# Fitting a minibinder to a bacterial dehydratase, step by step

A lone tryptophan lies near the N-terminus of 4a-hydroxytetrahydrobiopterin dehydratase from a Nitrospirota bacterium. With nearby isoleucines, it forms a hydrophobic patch, flanked by the methionine-bearing start of the chain and the polar face of a helix. This is the site for our 92-residue minibinder.

Target sequence: METAMDSGWIESGSAIEREFTFSSYLDGAKFAATVAEKAEEVAHHPDIVIGYKKVKIITTTHDRGDTVTQKDINLANEIDTLYQAG

Starting binder: NAAKKAARAGRKLSRRKIRKLLQINAMRRALQQLMKKLGVKSKKLKKKLEKILEELKDLVGDAKEDELPKVMKKMKMSFMMMAMMIKIKAAQ

Predicted starting complex, target first:
Amino acid sequence: METAMDSGWIESGSAIEREFTFSSYLDGAKFAATVAEKAEEVAHHPDIVIGYKKVKIITTTHDRGDTVTQKDINLANEIDTLYQAG
Amino acid sequence: NAAKKAARAGRKLSRRKIRKLLQINAMRRALQQLMKKLGVKSKKLKKKLEKILEELKDLVGDAKEDELPKVMKKMKMSFMMMAMMIKIKAAQ
Repeated sequence: METAMDSGWIESGSAIEREFTFSSYLDGAKFAATVAEKAEEVAHHPDIVIGYKKVKIITTTHDRGDTVTQKDINLANEIDTLYQAG
Repeated sequence: NAAKKAARAGRKLSRRKIRKLLQINAMRRALQQLMKKLGVKSKKLKKKLEKILEELKDLVGDAKEDELPKVMKKMKMSFMMMAMMIKIKAAQ
């Protein structure tokens, strides 16, 4: 029950963020590109930080003075789905 | 209800609501994983589960801050019910 409700996303300042891990740097870069394509599709853009075998995603809504809105929650769900499928 | 959803989409979320909405995202993934694990592929059941999850998101979005404990109780009950629905379908 409680583990099933652990989203993996944390609040950081006026944003939410999550770090994703990969078996290779290239897999992380490919994931980041897929996230960027989704961001264009939904017209809501996160910060994508590509590290070594890790990708950090940070999302907030800028036009509301940098605050978390339903747009960020929906984007987080889409990103998690992309990670789960990969 | 469409106009109500659109008005909520750009609204600042309280910290309590952020947590609950992220928890609903996690519930969706857990239910999807359970369906995959048990080999349940029913499109009708998937559609019903998605409707329940969307109703929970609306409930969180519409709740007053002092109503959120009751919303959390309903989220937990709904999750247990949806998991049971998947397990029952798998046993058929």

All structures and outcomes here come from computer modelling, not laboratory measurement. At each step, a script mutates the working design, the best binder so far, and the two are compared. Mutations always refer to the binder.

## Step 1: p.Ala9Val + p.Leu22Asn + p.Ala26Leu

This trio is predicted to destabilize the complex severely, and the model cannot place the binder reliably. In the starting design, Leu22 of helix 2 nestles against target Trp9, Ile16 and Ile73, while Ala26 meets target Met5 and Ser7. Polar asparagine seems ill suited to the first patch, and leucine may crowd the second. Ala9 only grazed the target.

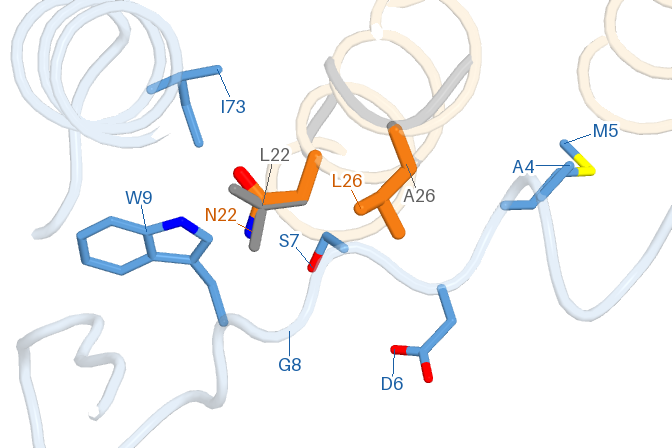
p.Leu22Asn + p.Ala26Leu overlaid on the earlier pose near target Met5, Trp9 and Ile73, with old side chains gray, new ones orange and target residues blue. Each close-up shows one of several predicted models, with close polar atoms joined by dashes; some don't hold up in repeat predictions, and the text doesn't count them.

## Step 2: p.Arg15Asn + p.Leu22Lys

Predicted affinity falls steeply, again with no trustworthy binding arrangement. Arg15 had rested against target Glu11, but the likelier problem is lysine at position 22, which would bring a charge into the hydrophobic patch.

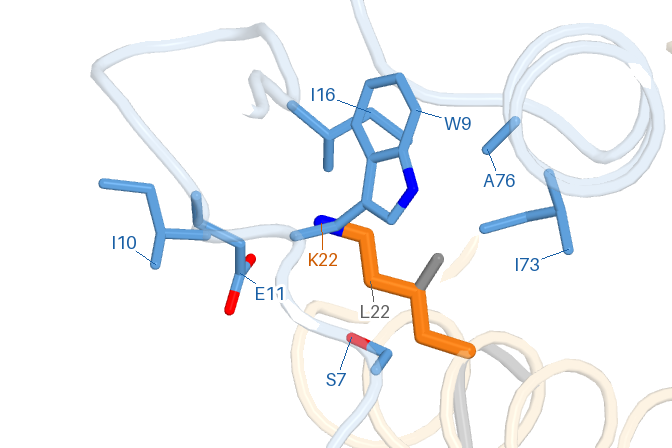
p.Leu22Lys overlaid on the earlier pose near target Trp9, Ile16 and Ile73.

## Step 3: p.Lys12Arg + p.Leu13Ile + p.Ala30Lys

The calculation disfavors this set. Binder positions 12 and 30 still touch target Thr67 and Ala4, respectively. In the binder's loop, Ile13 keeps leucine's backbone hydrogen bond to target Val68, but trades packing on Val68 and Ile73 for Gln70. Its different branching may fit less well. Binder Lys57 also loses its hydrogen bond to target Asn74.

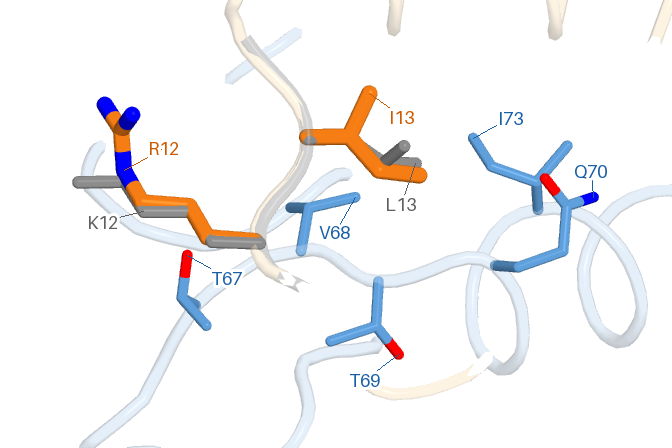
p.Leu13Ile + p.Lys12Arg beside target Thr67, Val68, Gln70 and Ile73.

## Step 4: p.Arg15Thr + p.Asn25Glu + p.Lys57Gln

The variant scores far below the working design. Asn25, in helix 2, had hydrogen-bonded to the backbone of target Ile73. Glutamate cannot donate to a backbone carbonyl and bonds to target Asn77 instead, a plausible source of the loss. Thr15 gains a hydrogen bond to target Glu11, but Gln57 lets go of target Asn74, and Leu22 slips off target Ile16.

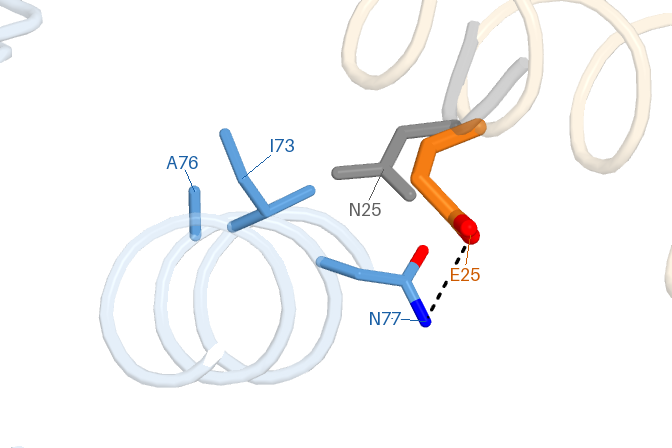
p.Asn25Glu beside target Ile73, Ala76 and Asn77.

## Step 5: p.Arg15His + p.Gln23Asp + p.Ala30Ile

Predicted affinity hardly moves. His15 adds a hydrogen bond to target Glu11, Asp23 stays against target Met5, and Ile30 only brushes target Ala4, where alanine had packed. These helix 2 positions appear fairly tolerant.

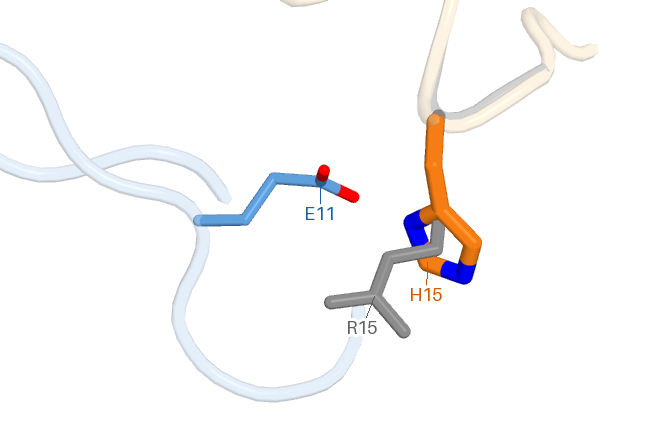
p.Arg15His next to target Glu11.

## Step 6: p.Ala9Leu + p.Arg11Leu + p.Lys76Glu

This combination scores level with the working design. Leu9, in helix 1, packs against target Gln70 and Lys71 and makes backbone hydrogen bonds that alanine lacked, while Leu11 stays peripheral. Losses may offset that gain: Glu76 gives up lysine's contact with target Met5, and binder Gly10 loses its backbone bond to target Arg64.

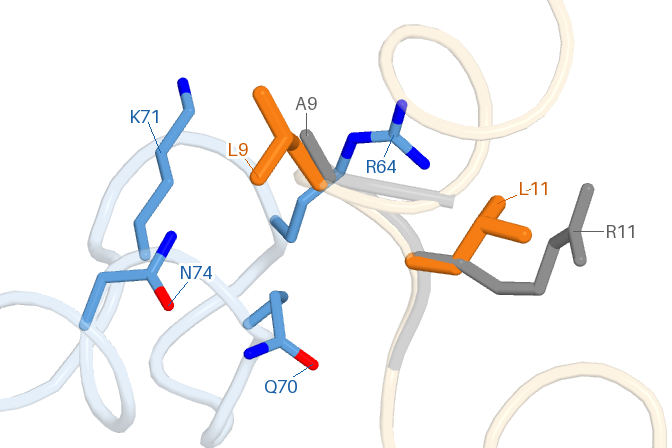
p.Ala9Leu + p.Arg11Leu near target Arg64, Gln70 and Lys71.

## Step 7: p.Ala9Ser + p.Gly10Trp + p.Ala26Asn

The calculation strongly disfavors these mutations. The contacts alone don't explain why: Ser9 gains a backbone bond to target Thr69, Trp10 spreads over target Thr61, Asp63, Arg64 and Lys71, and Asn26 bonds to the backbone of target Ala4 and Asp6. Perhaps the added bulk at 10 or 26 strains the fit.

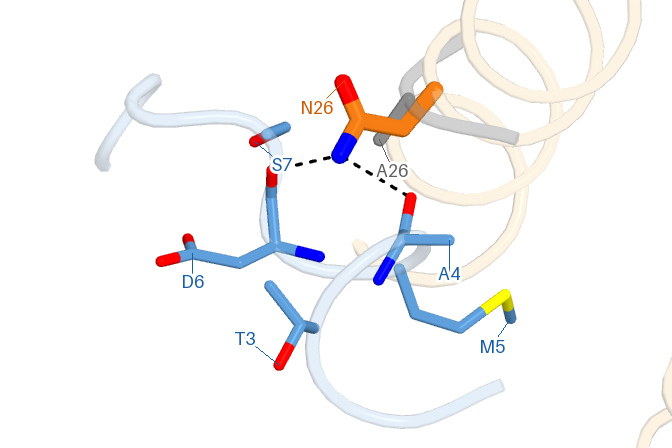
p.Ala26Asn against target Ala4, Met5, Asp6 and Ser7.

## Step 8: p.Ala9Ile + p.Arg11Thr + p.Arg29Gln

These mutations are predicted to stabilize the complex, and all three enter the working design. Arg29, in helix 2, had a salt bridge to target Asp80 and a bond to the Ser7 backbone, but sat near the like-charged target Arg18. Neutral Gln29 avoids that repulsion and hydrogen-bonds to target Asn77 and Thr81.

Ile9 packs on target Lys71 and forms a backbone bond with Gln70, while Thr11 remains marginal. Positions 9 and 29 could both contribute.

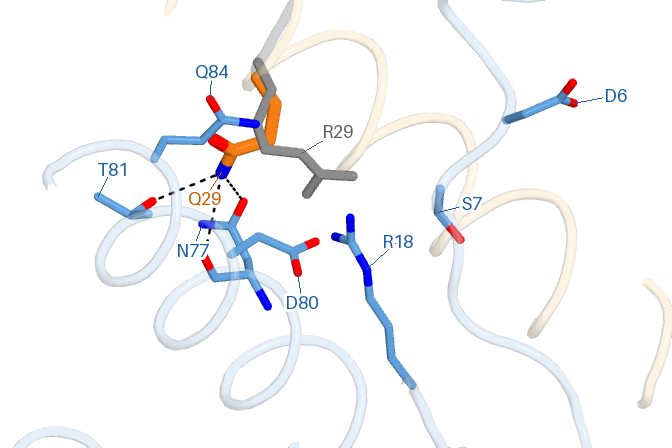
p.Arg29Gln among target Arg18, Asn77, Asp80 and Thr81.

## Step 9: p.Gly10Gln + p.Lys12Ser + p.Phe79Glu

Predicted affinity drops sharply. Phe79, in helix 4, had covered target Met1 and Ala4, a hydrophobic job that charged Glu79 abandons. Gln10 reaches target Lys71 and Ser12 bonds to target Thr67, but binder Asn25 and Gln29 lose hydrogen bonds to the target helix, suggesting a wider disturbance.

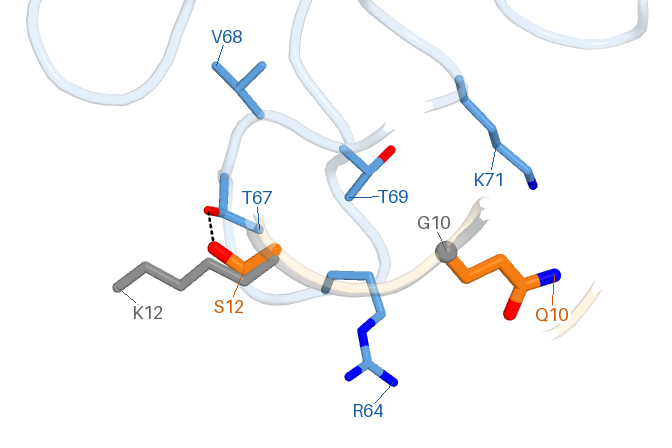
p.Gly10Gln + p.Lys12Ser near target Arg64, Thr67 and Lys71.

## Step 10: p.Gly10Arg + p.Ala26Leu + p.Met80Ser

The result scores far below the working design. Arg10 puts positive charge beside target Arg64 and Lys71, and little Ser80 loses methionine's contact with target Met1. Leu26 touches the same residues as alanine, yet binder Gln23 and Met27 leave target Met5, and Leu22 leaves target Ile16. The larger side chain may be propping helix 2 away.

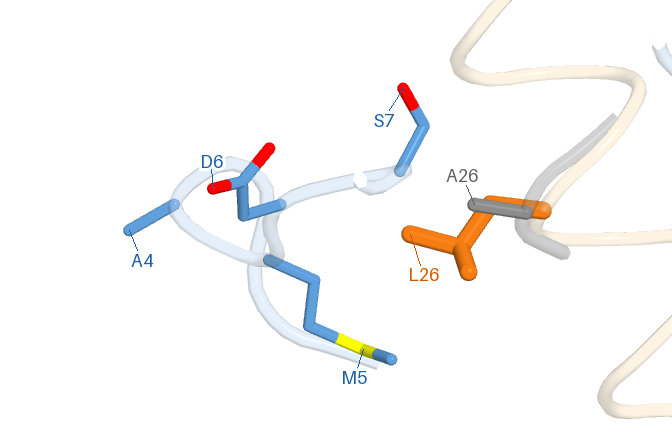
p.Ala26Leu against target Ala4, Met5, Asp6 and Ser7.

## Step 11: p.Gly10Asp + p.Ala83Val

The calculation is indifferent to this pair. Asp10 retains the backbone bond to target Arg64 and adds a salt bridge to target Lys71. Its negative charge suits these neighbors, though it brings no net benefit here. Val83, in helix 4, only skims target Met1.

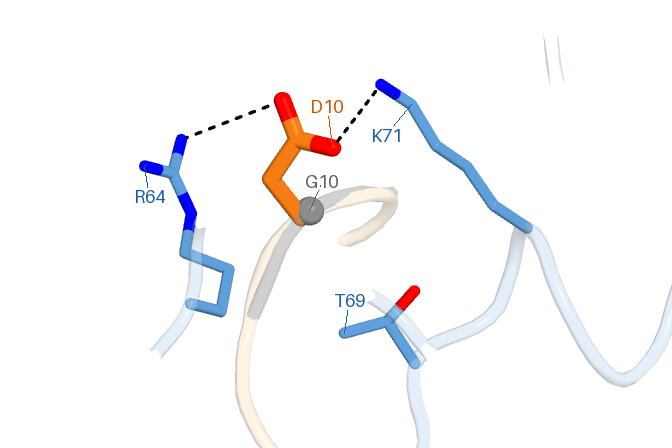
p.Gly10Asp near target Arg64, Thr69 and Lys71.

## Step 12: p.Leu22Val + p.Ala26Leu

The pair is predicted to destabilize the complex badly, leaving no dependable pose. Valine is hydrophobic, but may be too short to span target Trp9, Ile16 and Ile73 as Leu22 does. Leu26 could again be crowding target Met5, so the two effects cannot be separated.

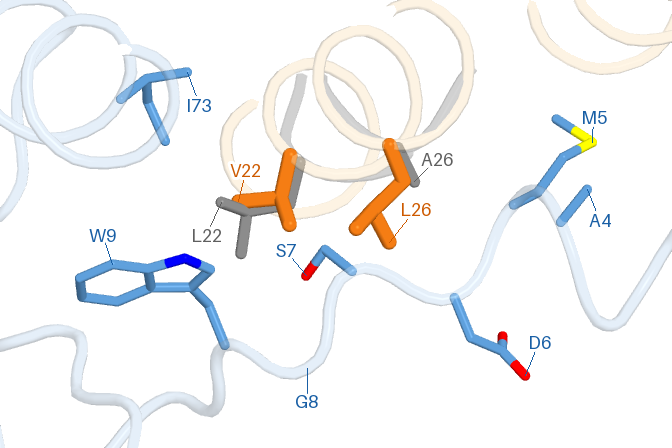
p.Ala26Leu + p.Leu22Val overlaid on the earlier pose near target Met5, Trp9 and Ile73.

## Step 13: p.Lys12Ser + p.Met27Trp

Predicted affinity holds steady. Ser12 adds a hydrogen bond to target Thr67. Trp27 keeps methionine's contact with target Met5 and bonds to the Thr3 backbone, as nearby contacts reshuffle. Serine's acceptance here points suspicion for step 9 toward Gln10 or Glu79.

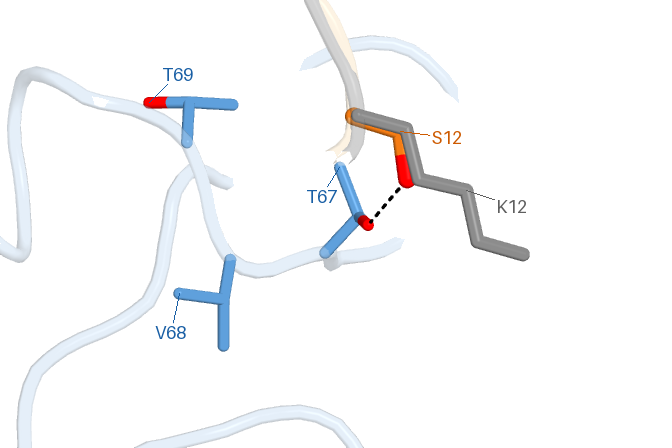
p.Lys12Ser beside target Thr67, Val68 and Thr69.

## Step 14: p.Arg15Asn + p.Gly61Ala

This variant scores about the same as the working design. Asn15 still touches target Glu11 but lacks the salt bridge that Arg15 makes in the working design. Ala61, in helix 3, grazes target Gln70 just as glycine did. The bridge looks dispensable, which further implicates Lys22 in step 2.

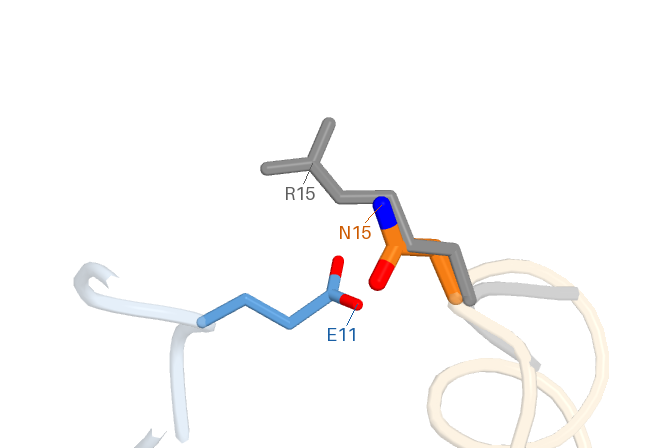
p.Arg15Asn next to target Glu11.

## Step 15: p.Gly10Asp + p.Lys12Pro + p.Ala26Gly

The predicted stability of the complex is essentially unchanged. Asp10 again pairs with target Lys71, and Pro12 takes over lysine's packing on target Thr67. Gly26 only lightly touches the target's Ala4 to Ser7 stretch, so position 26 seems to accept shrinking more readily than growth.

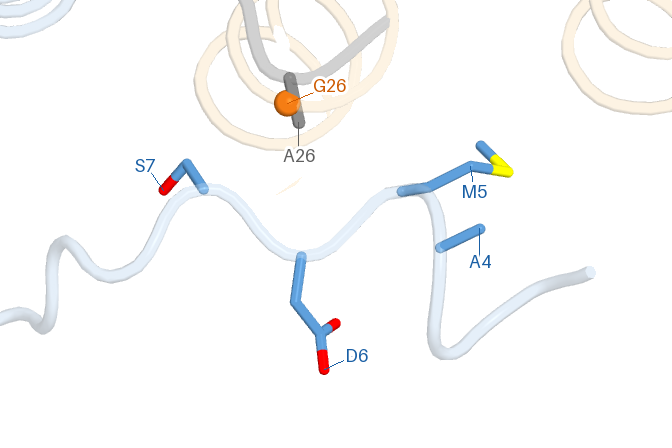
p.Ala26Gly facing target Ala4, Met5, Asp6 and Ser7.

## Step 16: p.Gly10Lys + p.Leu13Tyr + p.Ala26His

The calculation heavily disfavors this trio. Lys10 brings a like charge close to target Lys71. Tyr13 bonds to target Gln70 but forfeits leucine's backbone bond to Val68 and its packing on Ile73. His26 bonds to the backbone of target Ala4 and Asp6, but again adds bulk, and binder Gln29 loses its bond to the target Asn77 backbone. Any of the three mutations could be costly.

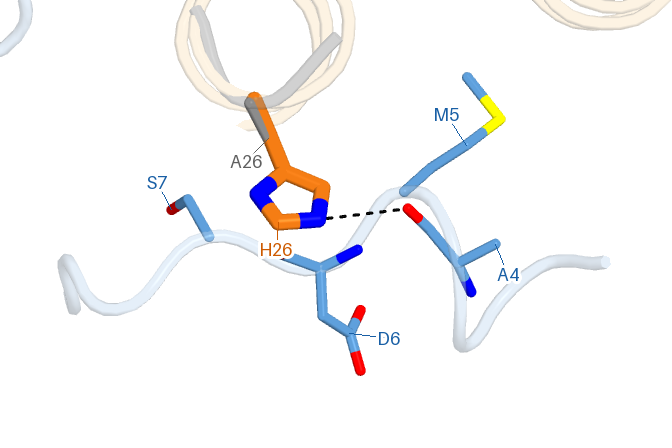
p.Ala26His against target Ala4, Met5, Asp6 and Ser7.

## Step 17: p.Ile9Leu + p.Gly61His

Predicted affinity rises, and both mutations join the working design. Leu9 packs on target Gln70 as well as Lys71, and backbone bonds to target Thr69 and Lys71 replace the one to Gln70. His61 packs against and hydrogen-bonds to target Gln70, which glycine scarcely reached. Engaging that glutamine from two helices may outweigh the lost bond between binder Lys57 and target Asn74.

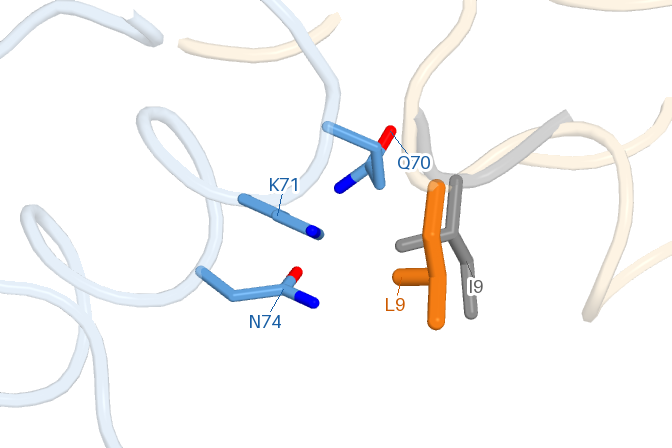
p.Ile9Leu beside target Gln70, Lys71 and Asn74.

## Step 18: p.Lys57Glu + p.Met72His + p.Met80Arg

The variant scores on a par with the working design and is not kept. Position 57 was already marginal, so reversing its charge seems to matter little. In helix 4, His72 loosens methionine's contact with target Met5, while Arg80 still packs on target Met1, presumably through its long aliphatic stem.

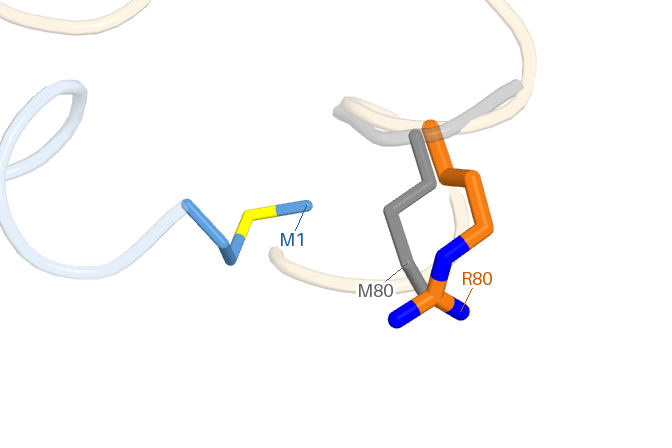
p.Met80Arg next to target Met1.

## The final design

The best design comes from step 17 and differs from the start by p.Ala9Leu + p.Arg11Thr + p.Arg29Gln + p.Gly61His. It scores far above the starting binder, and its interface is modelled with confidence.

Final binder: NAAKKAARLGTKLSRRKIRKLLQINAMRQALQQLMKKLGVKSKKLKKKLEKILEELKDLVHDAKEDELPKVMKKMKMSFMMMAMMIKIKAAQ

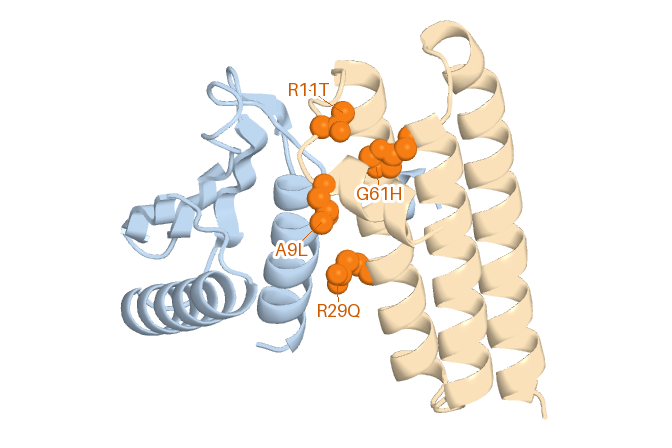
The whole final complex, with the target pale blue, the binder pale orange and side chains that differ from the start as orange spheres.

## What this target wants from a binder

Mutations always came in groups, so individual preferences are inferred. The predictions favor leucine at binder position 22, against target Trp9, Ile16 and Ile73, and a small alanine or glycine at 26, facing target Met5. Every variant that replaced Leu22 or enlarged position 26 fared far worse.

Along the target helix, the predictions favor neutral hydrogen-bonding side chains: Asn25 for the target's Ile73 backbone, Gln29 for its Asn77 and Thr81, and His61 for its Gln70. Binder Leu9 and Leu13 combine packing with backbone bonds along the target's Val68 to Lys71 stretch, and binder Phe79 gives target Ala4 and Met5 a hydrophobic cover.

Binder position 10 accepts glycine or aspartate, while 12 and 15 allow varied side chains. The calculations argue against bulk or positive charge at 10, replacing Leu13, and glutamate at 25 or 79, even when such variants gain new hydrogen bonds.